A phenylalanine, the only aromatic residue in the site, sat between an aliphatic patch and a pair of lysines on the target, the bacterial large ribosomal subunit protein uL22. Every structure and outcome described here was computed rather than measured.

Target sequence: MVEAHATARYVRTSAQKAGLVLDIIRGRDVNSALTTLRFAKKSVARDIEKVLRSAIANAQQQDGFMGDVDRLYVSSCHANQGPGMKRVRPAPMGRAFRVVKRTAHLTVRVAEREVLPTKKKALKKNDSTDDA

Starting 65-residue minibinder: SEREEEYRRLKEIYEMLILLYIVLKKWRDDDEEDEEEDEEEFEKELEEIRRRIEELKRKIEELEQ

Predicted starting complex, target first:
Amino acid sequence: MVEAHATARYVRTSAQKAGLVLDIIRGRDVNSALTTLRFAKKSVARDIEKVLRSAIANAQQQDGFMGDVDRLYVSSCHANQGPGMKRVRPAPMGRAFRVVKRTAHLTVRVAEREVLPTKKKALKKNDSTDDA
Amino acid sequence: SEREEEYRRLKEIYEMLILLYIVLKKWRDDDEEDEEEDEEEFEKELEEIRRRIEELKRKIEELEQ
């Protein structure tokens, strides 16, 4: 069973905002998650897409992976609060002032779905051990 | 079948886009005023997502016939 993760650190977003988007993709097939995230080109969704793609690539590098990305799903994901980033922002009146931008550390884990029948099986008396 | 799988996939993306739209719109309402030019670009992204949601709705309704 293949499982991998990736982490992006110091992403310029709040952990709370990132967490809301991560909640959307948690448990979804990676292909569906990627398709959805592409619609938000300038938000934290782009950063999440990058982390998801890295996790997929890490899974593809593992021994035993058969190259079937269609079987991967987002098994877990979370955002941790990172340090604040202090920036000096120029003001039109010539005085700079400081702002604190929030950061987050984004982690996405993907895994192969278990080959377990969640739909009813035909009533076979001796269920063979084929991995359907 | 492929048609049944396509239907499920479209429904899943449709639901995810609705949630994404809600989250992003909430952010606009609660966002800090760091970059005002982002508001216009942000509205374009929201409208594009809305158009995609309506497109998927039509495709899903066609498959449900």

The binder's first helix laid Met16, Leu19 and Leu20 against target Ile24. An acidic loop faced target Lys17, Arg89 and Lys101, and the second helix reached target Lys42 and that phenylalanine, Phe39. Each design added binder mutations to the best sequence so far, the incumbent.

## Design 1

Leu19Tyr+Glu45Phe ranked far worse than the start. Binder Leu19 had rested on target Ile24, and Glu45 had hydrogen-bonded to the backbone of target Lys42. The variant could not be placed reliably on the target, so its contacts offered no explanation, and neither mutation could be singled out.

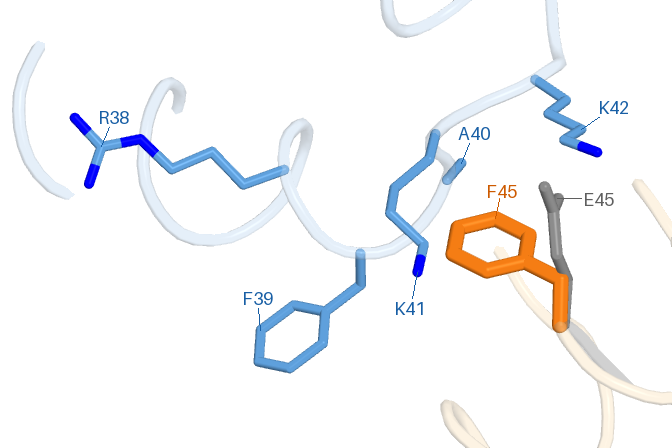
Glu45Phe, with the variant laid onto the earlier pose, showing the old side chain in gray, the new in orange and target Arg38 through Lys42 in blue. Throughout, dashed lines are the polar contacts of just the one model drawn; the text follows the consensus of the predictions, so the two can differ.

## Design 2

Glu15Lys+Leu19Arg was predicted to be neutral, leaving the incumbent in place. Binder Arg19 kept the contact with target Ile24 and hydrogen-bonded to the backbone of target Asp23, a gain perhaps offset by repulsion from target Arg28. Binder position 15 lost only a glancing contact with that arginine.

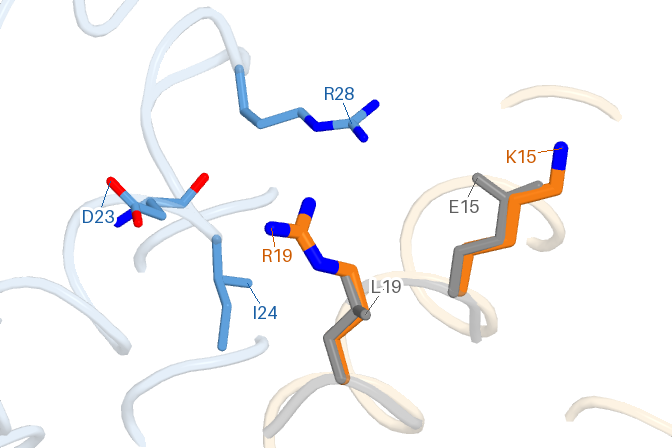
Leu19Arg and Glu15Lys with target Asp23, Ile24 and Arg28.

## Design 3

Leu19Lys+Leu24Phe ranked better and became the incumbent. Binder Leu24 had only grazed target Ala40 and Ser43, whereas the phenylalanine settled against target Ala40 and Lys42. Binder Lys19 stayed on target Ile24, close to the like charge of target Arg28. The larger ring plausibly filled space beyond leucine's reach, although the pairing left the credit uncertain.

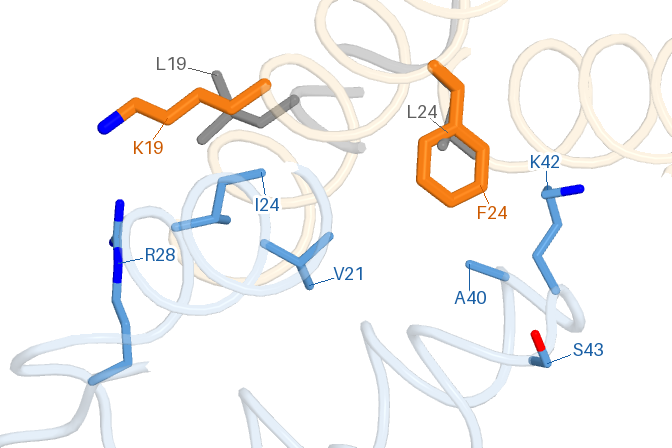
Leu19Lys and Leu24Phe with target Ile24, Arg28, Ala40 and Lys42.

## Design 4

Leu17Ser+Asp34Tyr left predicted affinity about the same and was not kept. Binder Ser17 still touched target Phe39 but no longer Thr36, and binder position 34 lost its salt bridge to target Lys17. New contacts from binder Ile49 and Leu56 to target Phe39 may have compensated.

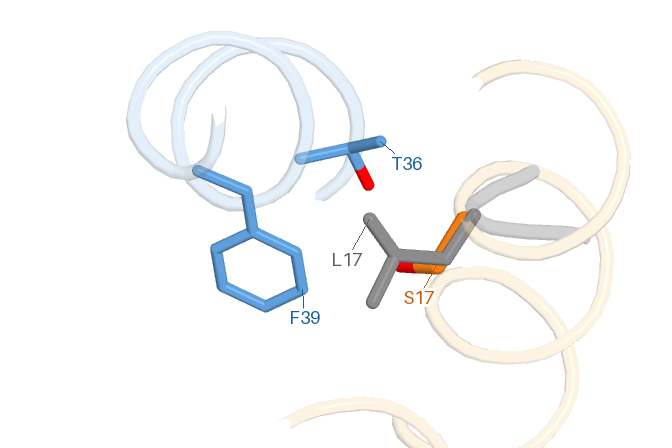
Leu17Ser beside target Thr36 and Phe39.

## Design 5

Leu17Ile+Asp34Asn was inferior by the score. Isoleucine preserved leucine's contacts with target Thr36 and Phe39, while asparagine gave up the salt bridge to target Lys17, and binder Glu12 stopped packing against target Ser32. The same bridge had vanished without net cost in design 4, so its loss was an incomplete explanation.

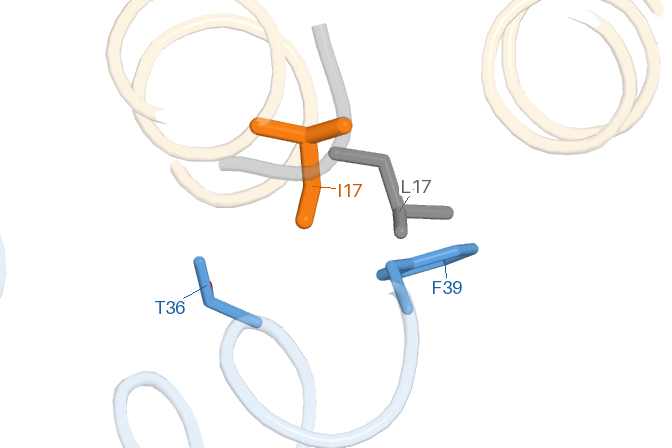
Leu17Ile beside target Thr36 and Phe39.

## Design 6

With Asp31Gly+Glu45His, predicted affinity increased, and both mutations were carried forward. Binder Glu45 had hydrogen-bonded to the backbones of target Lys41 and Lys42. In a shifted pose, histidine kept the first bond and lay against target Phe39, Ala40 and Lys41. Binder Asp31 had already lost its initial salt bridge to target Lys17, and glycine made no stable contact either. A ring able both to pack and to hydrogen-bond may have suited this target loop, though glycine's flexibility could also have mattered.

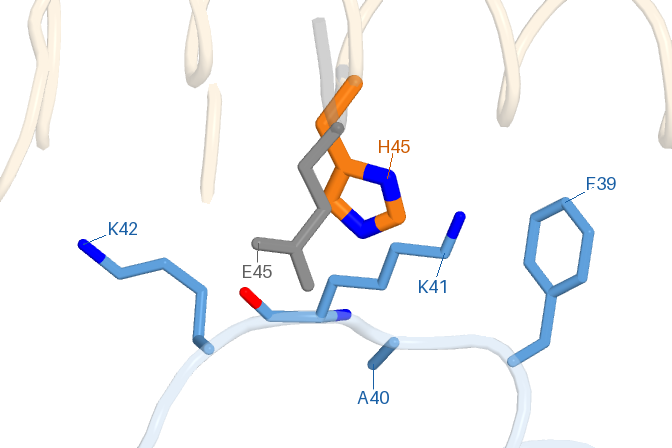
Glu45His with target Phe39, Ala40, Lys41 and Lys42.

## Design 7

Arg9Ser+Ile13Thr was predicted to be deleterious. Binder Ile13 had leaned on target Ser32 and Thr35, but the smaller, more polar threonine scarcely reached Ser32. Binder position 9 surrendered only a marginal contact with that serine, making lost packing at position 13 the likelier cause.

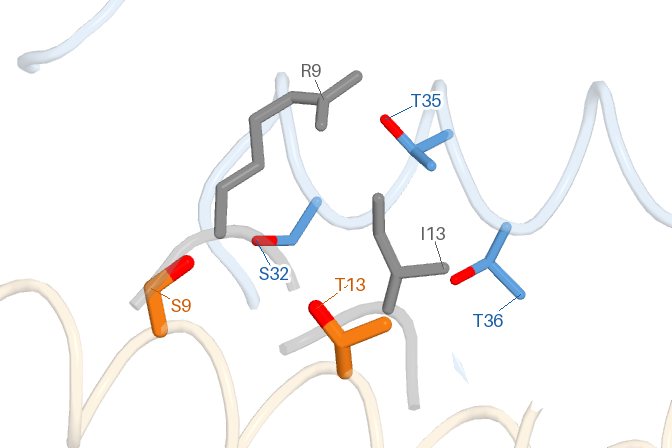
Ile13Thr and Arg9Ser with target Ser32, Thr35 and Thr36.

## Design 8

Glu15Gly+Glu36Tyr ranked worse. Binder Glu15 had by now formed a salt bridge with target Arg28, which glycine removed, while neither residue at binder position 36 held a lasting contact. The pose moved, and binder Met16 lost target Ile25 and Ala33. Glycine may also have loosened the helix that carried Met16.

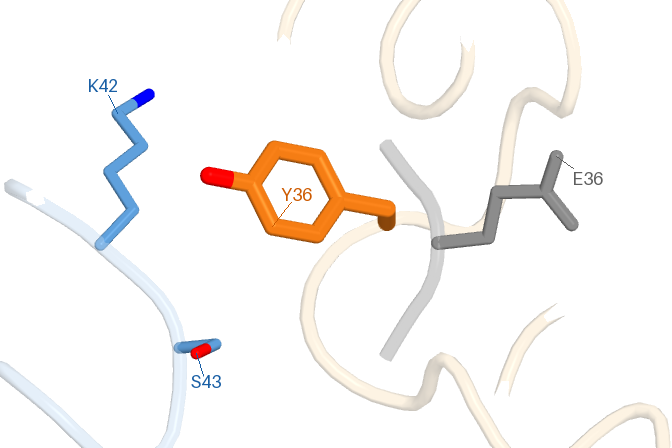
Glu36Tyr with target Lys42 and Ser43.

## Design 9

Glu5Asp+Ile49Ala decreased predicted affinity. Binder position 5 had no consistent target partner before or after. Binder Ile49, however, had packed against target Phe39; alanine lost that contact, and the pose shifted. A single methyl group was probably too short to cover the aromatic ring.

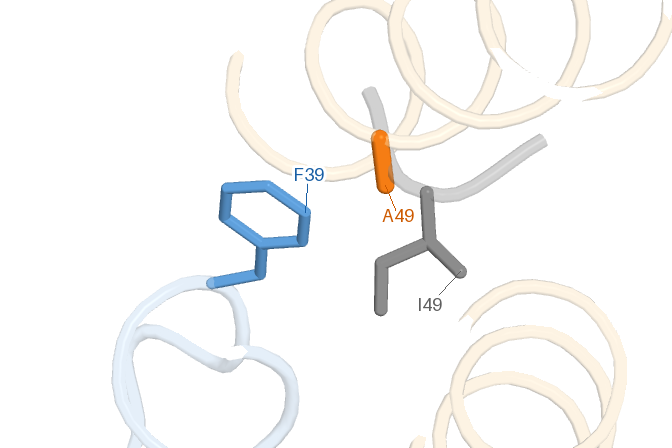
Ile49Ala with target Phe39.

## Design 10

Arg9Asn+Asp34Phe was inferior to the incumbent by the score. Binder position 9 still only brushed target Ser32. Phenylalanine reduced the salt bridge with target Lys17 to a faint touch, and binder His45 lost its hydrogen bond to the backbone of target Lys41. Together, these polar losses may have outweighed the contacts gained elsewhere.

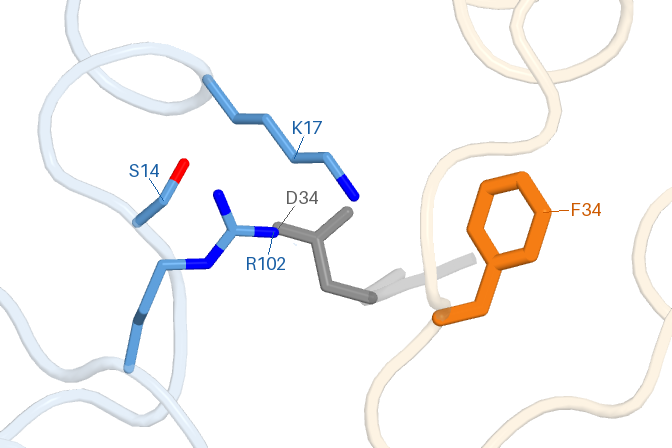
Asp34Phe with target Ser14, Lys17 and Arg102.

## Design 11

Arg9Ser+Glu37Met was predicted to be beneficial and gave a new incumbent. Binder Glu37 had lacked a stable partner, whereas methionine lay against target Lys41, presumably using the hydrocarbon stem of the lysine. Binder Ser9 remained peripheral. Elsewhere, binder Arg8 and Asp34 gained salt bridges to target Asp29 and Lys42, respectively, and binder Glu36 met target Ser43. Methionine was the more plausible contributor, but it was not tested alone.

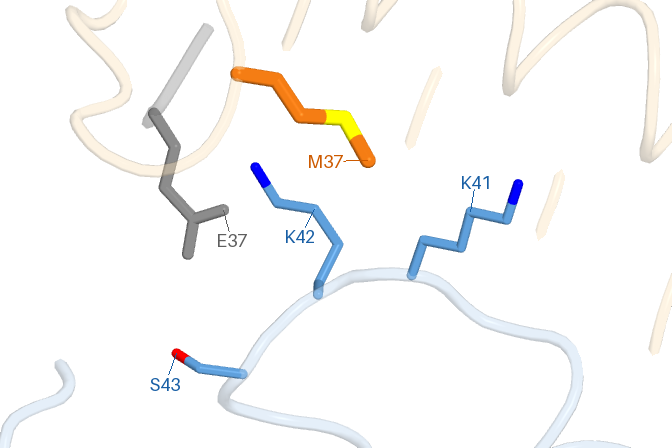
Glu37Met with target Lys41, Lys42 and Ser43.

## Design 12

After Phe24Asn+Glu36Lys, predicted affinity decreased sharply. Asparagine barely reached target Lys42, where the ring had covered both it and target Ala40. Binder Glu36 had packed against target Lys42 and Ser43 and hydrogen-bonded to the serine's side chain and backbone; lysine kept none of this. Binder Met37 also left target Lys41. Both lost packing and added positive charge near a basic surface could have contributed.

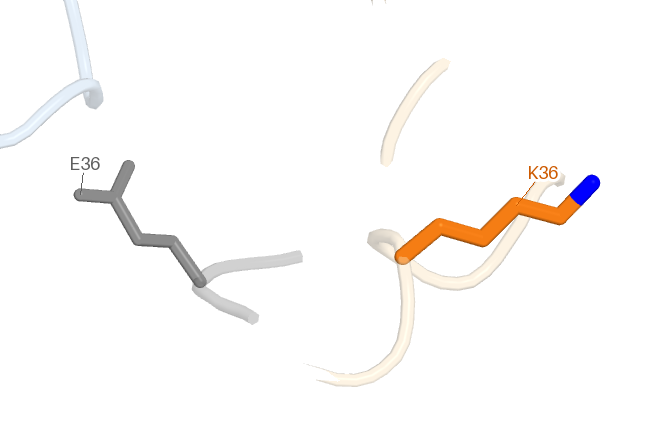
Glu36Lys, with the old binder laid onto the new pose and no target residue near enough to be drawn.

## Design 13

Glu35Asp+Ile49Met ranked about level with the incumbent, which stayed. Binder position 35 traded a salt bridge with target Lys101 for one with target Lys42, and methionine maintained the contact with target Phe39. Set beside the alanine of design 9, this suggested that binder position 49 needed hydrophobic reach more than a particular shape.

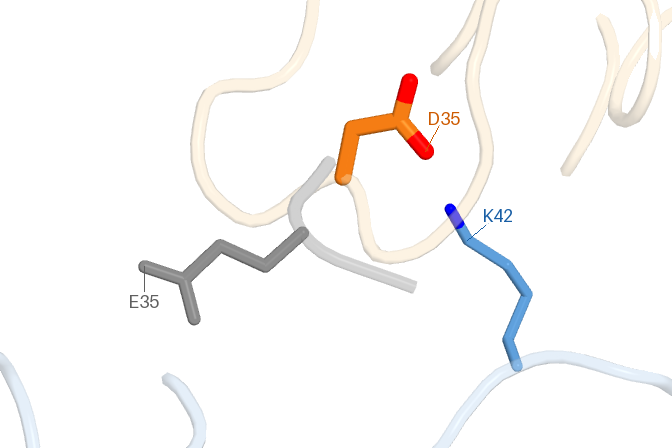
Glu35Asp near target Lys42, with the old binder laid onto the new pose.

## Design 14

Glu32Asp+Glu35Asp was predicted to be neutral and was not adopted. Although shorter by a methylene, binder Asp32 preserved the salt bridge to target Lys17. Binder Asp35 lost the bridge to target Lys101, which therefore seemed dispensable.

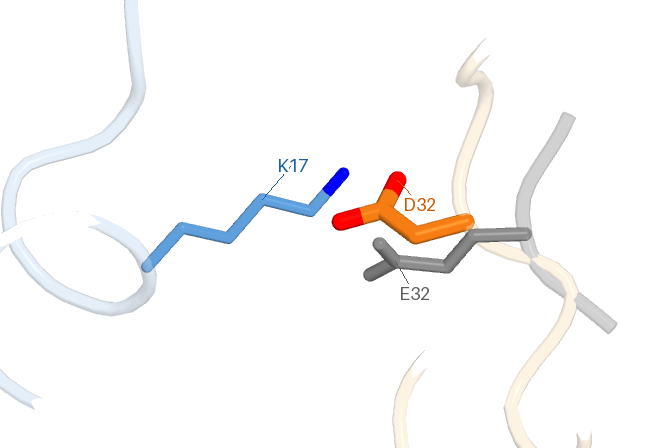
Glu32Asp with target Lys17.

## Design 15

Ile13Asn+Trp27Tyr ranked worse. Binder Trp27 had spanned target Lys17, Leu20, Lys42 and Val44. Tyrosine retained only Lys17 and Val44 of these, though it added a hydrogen bond to the backbone of Lys17. Binder Asn13, like threonine before it, gave up the packing on target Ser32 and Thr35. Either loss of nonpolar surface could have explained the result.

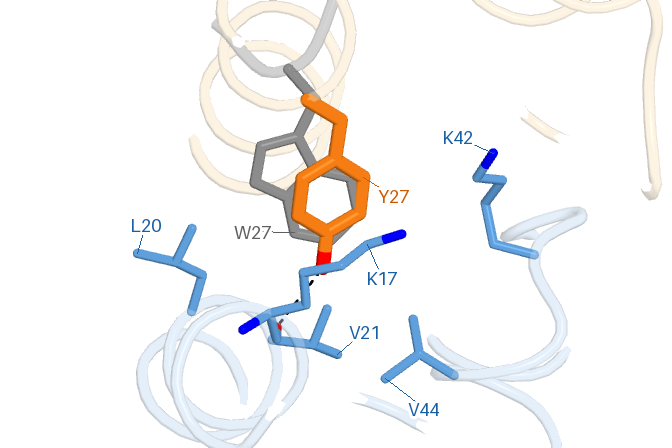
Trp27Tyr with target Lys17, Leu20, Val21, Lys42 and Val44.

## Design 16

Lys19Ala+Glu35Asp was about equal by the score, and the incumbent remained. Alanine still touched target Ile24 and removed a positive charge near target Arg28, while binder position 35 again lost target Lys101. A long side chain at binder position 19 appeared unnecessary.

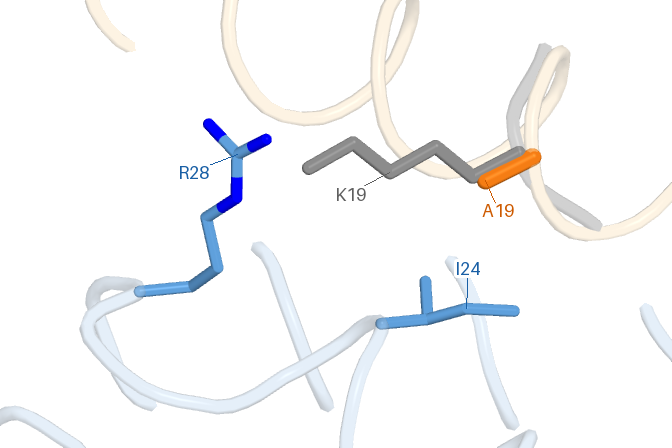
Lys19Ala with target Ile24 and Arg28.

## Design 17

Glu15Lys+Phe24Leu was predicted to be strongly deleterious. Leucine held target Lys42 but lost Ala40, lysine broke the salt bridge to target Arg28, and binder Arg8 parted from target Asp29. The result supported a role for the ring introduced in design 3. Yet Glu15Lys could not be cleared: it had been tolerated in design 2, but there had been no bridge to break then.

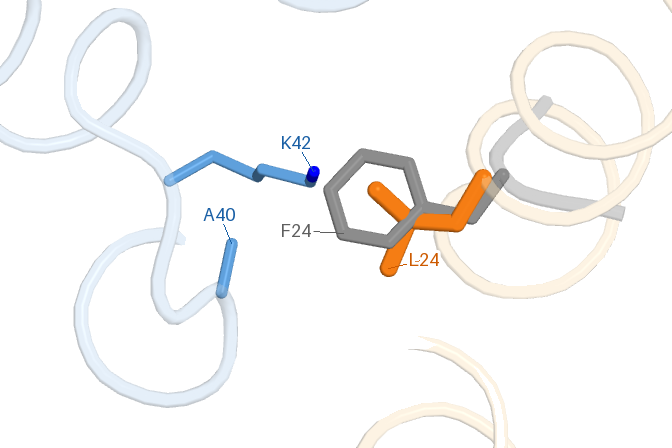
Phe24Leu with target Ala40 and Lys42.

## The resulting binder

Design 11 was the best overall and ranked far better than the start, with a confidently predicted interface. It carried Arg9Ser+Leu19Lys+Leu24Phe+Asp31Gly+Glu37Met+Glu45His.

Final sequence: SEREEEYRSLKEIYEMLIKLYIVFKKWRDDGEEDEEMDEEEFEKHLEEIRRRIEELKRKIEELEQ

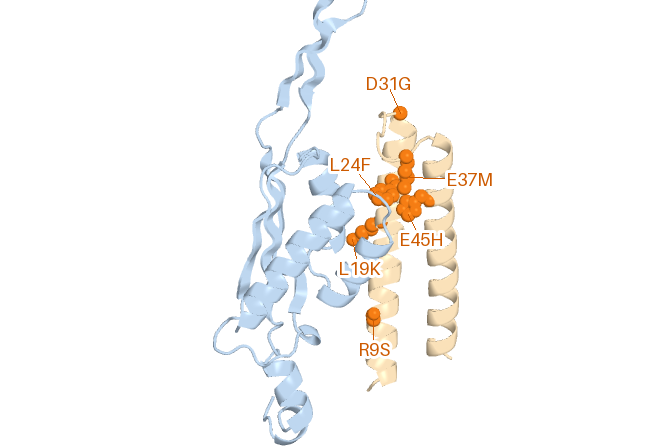
The whole final complex, with the target in pale blue, the binder in pale orange and side chains that differ from the start as orange spheres.

## What the target wanted

Because mutations came in pairs, preferences at single positions remained inferences. Along the binder's first helix, the predictions favored a nonpolar face: Ile13 on target Ser32 and Thr35, Phe24 on target Ala40 and Lys42, and the broad ring of Trp27 between target Lys17 and Val44. Binder Met16 and Leu20 covered the patch around target Ile24, but were never varied. At the edge, an acid at binder position 15 suited target Arg28, while position 19 accepted leucine, arginine, lysine or alanine.

In the binder's loop, the predictions favored an acid at position 32 for target Lys17, Glu36 for hydrogen bonds to target Ser43, and Met37 against target Lys41. Binder Asp34 paired with target Lys42, though the evidence for needing it was mixed. On the second helix, they favored His45 against the backbone of target Lys41, and isoleucine or methionine at binder position 49 over target Phe39.

The binder changes to avoid, by these predictions, were polar residues at 13, smaller side chains at 24, 27 or 49, loss of the glutamates at 15 and 36 once they had partners, and the combination of tyrosine at 19 with phenylalanine at 45.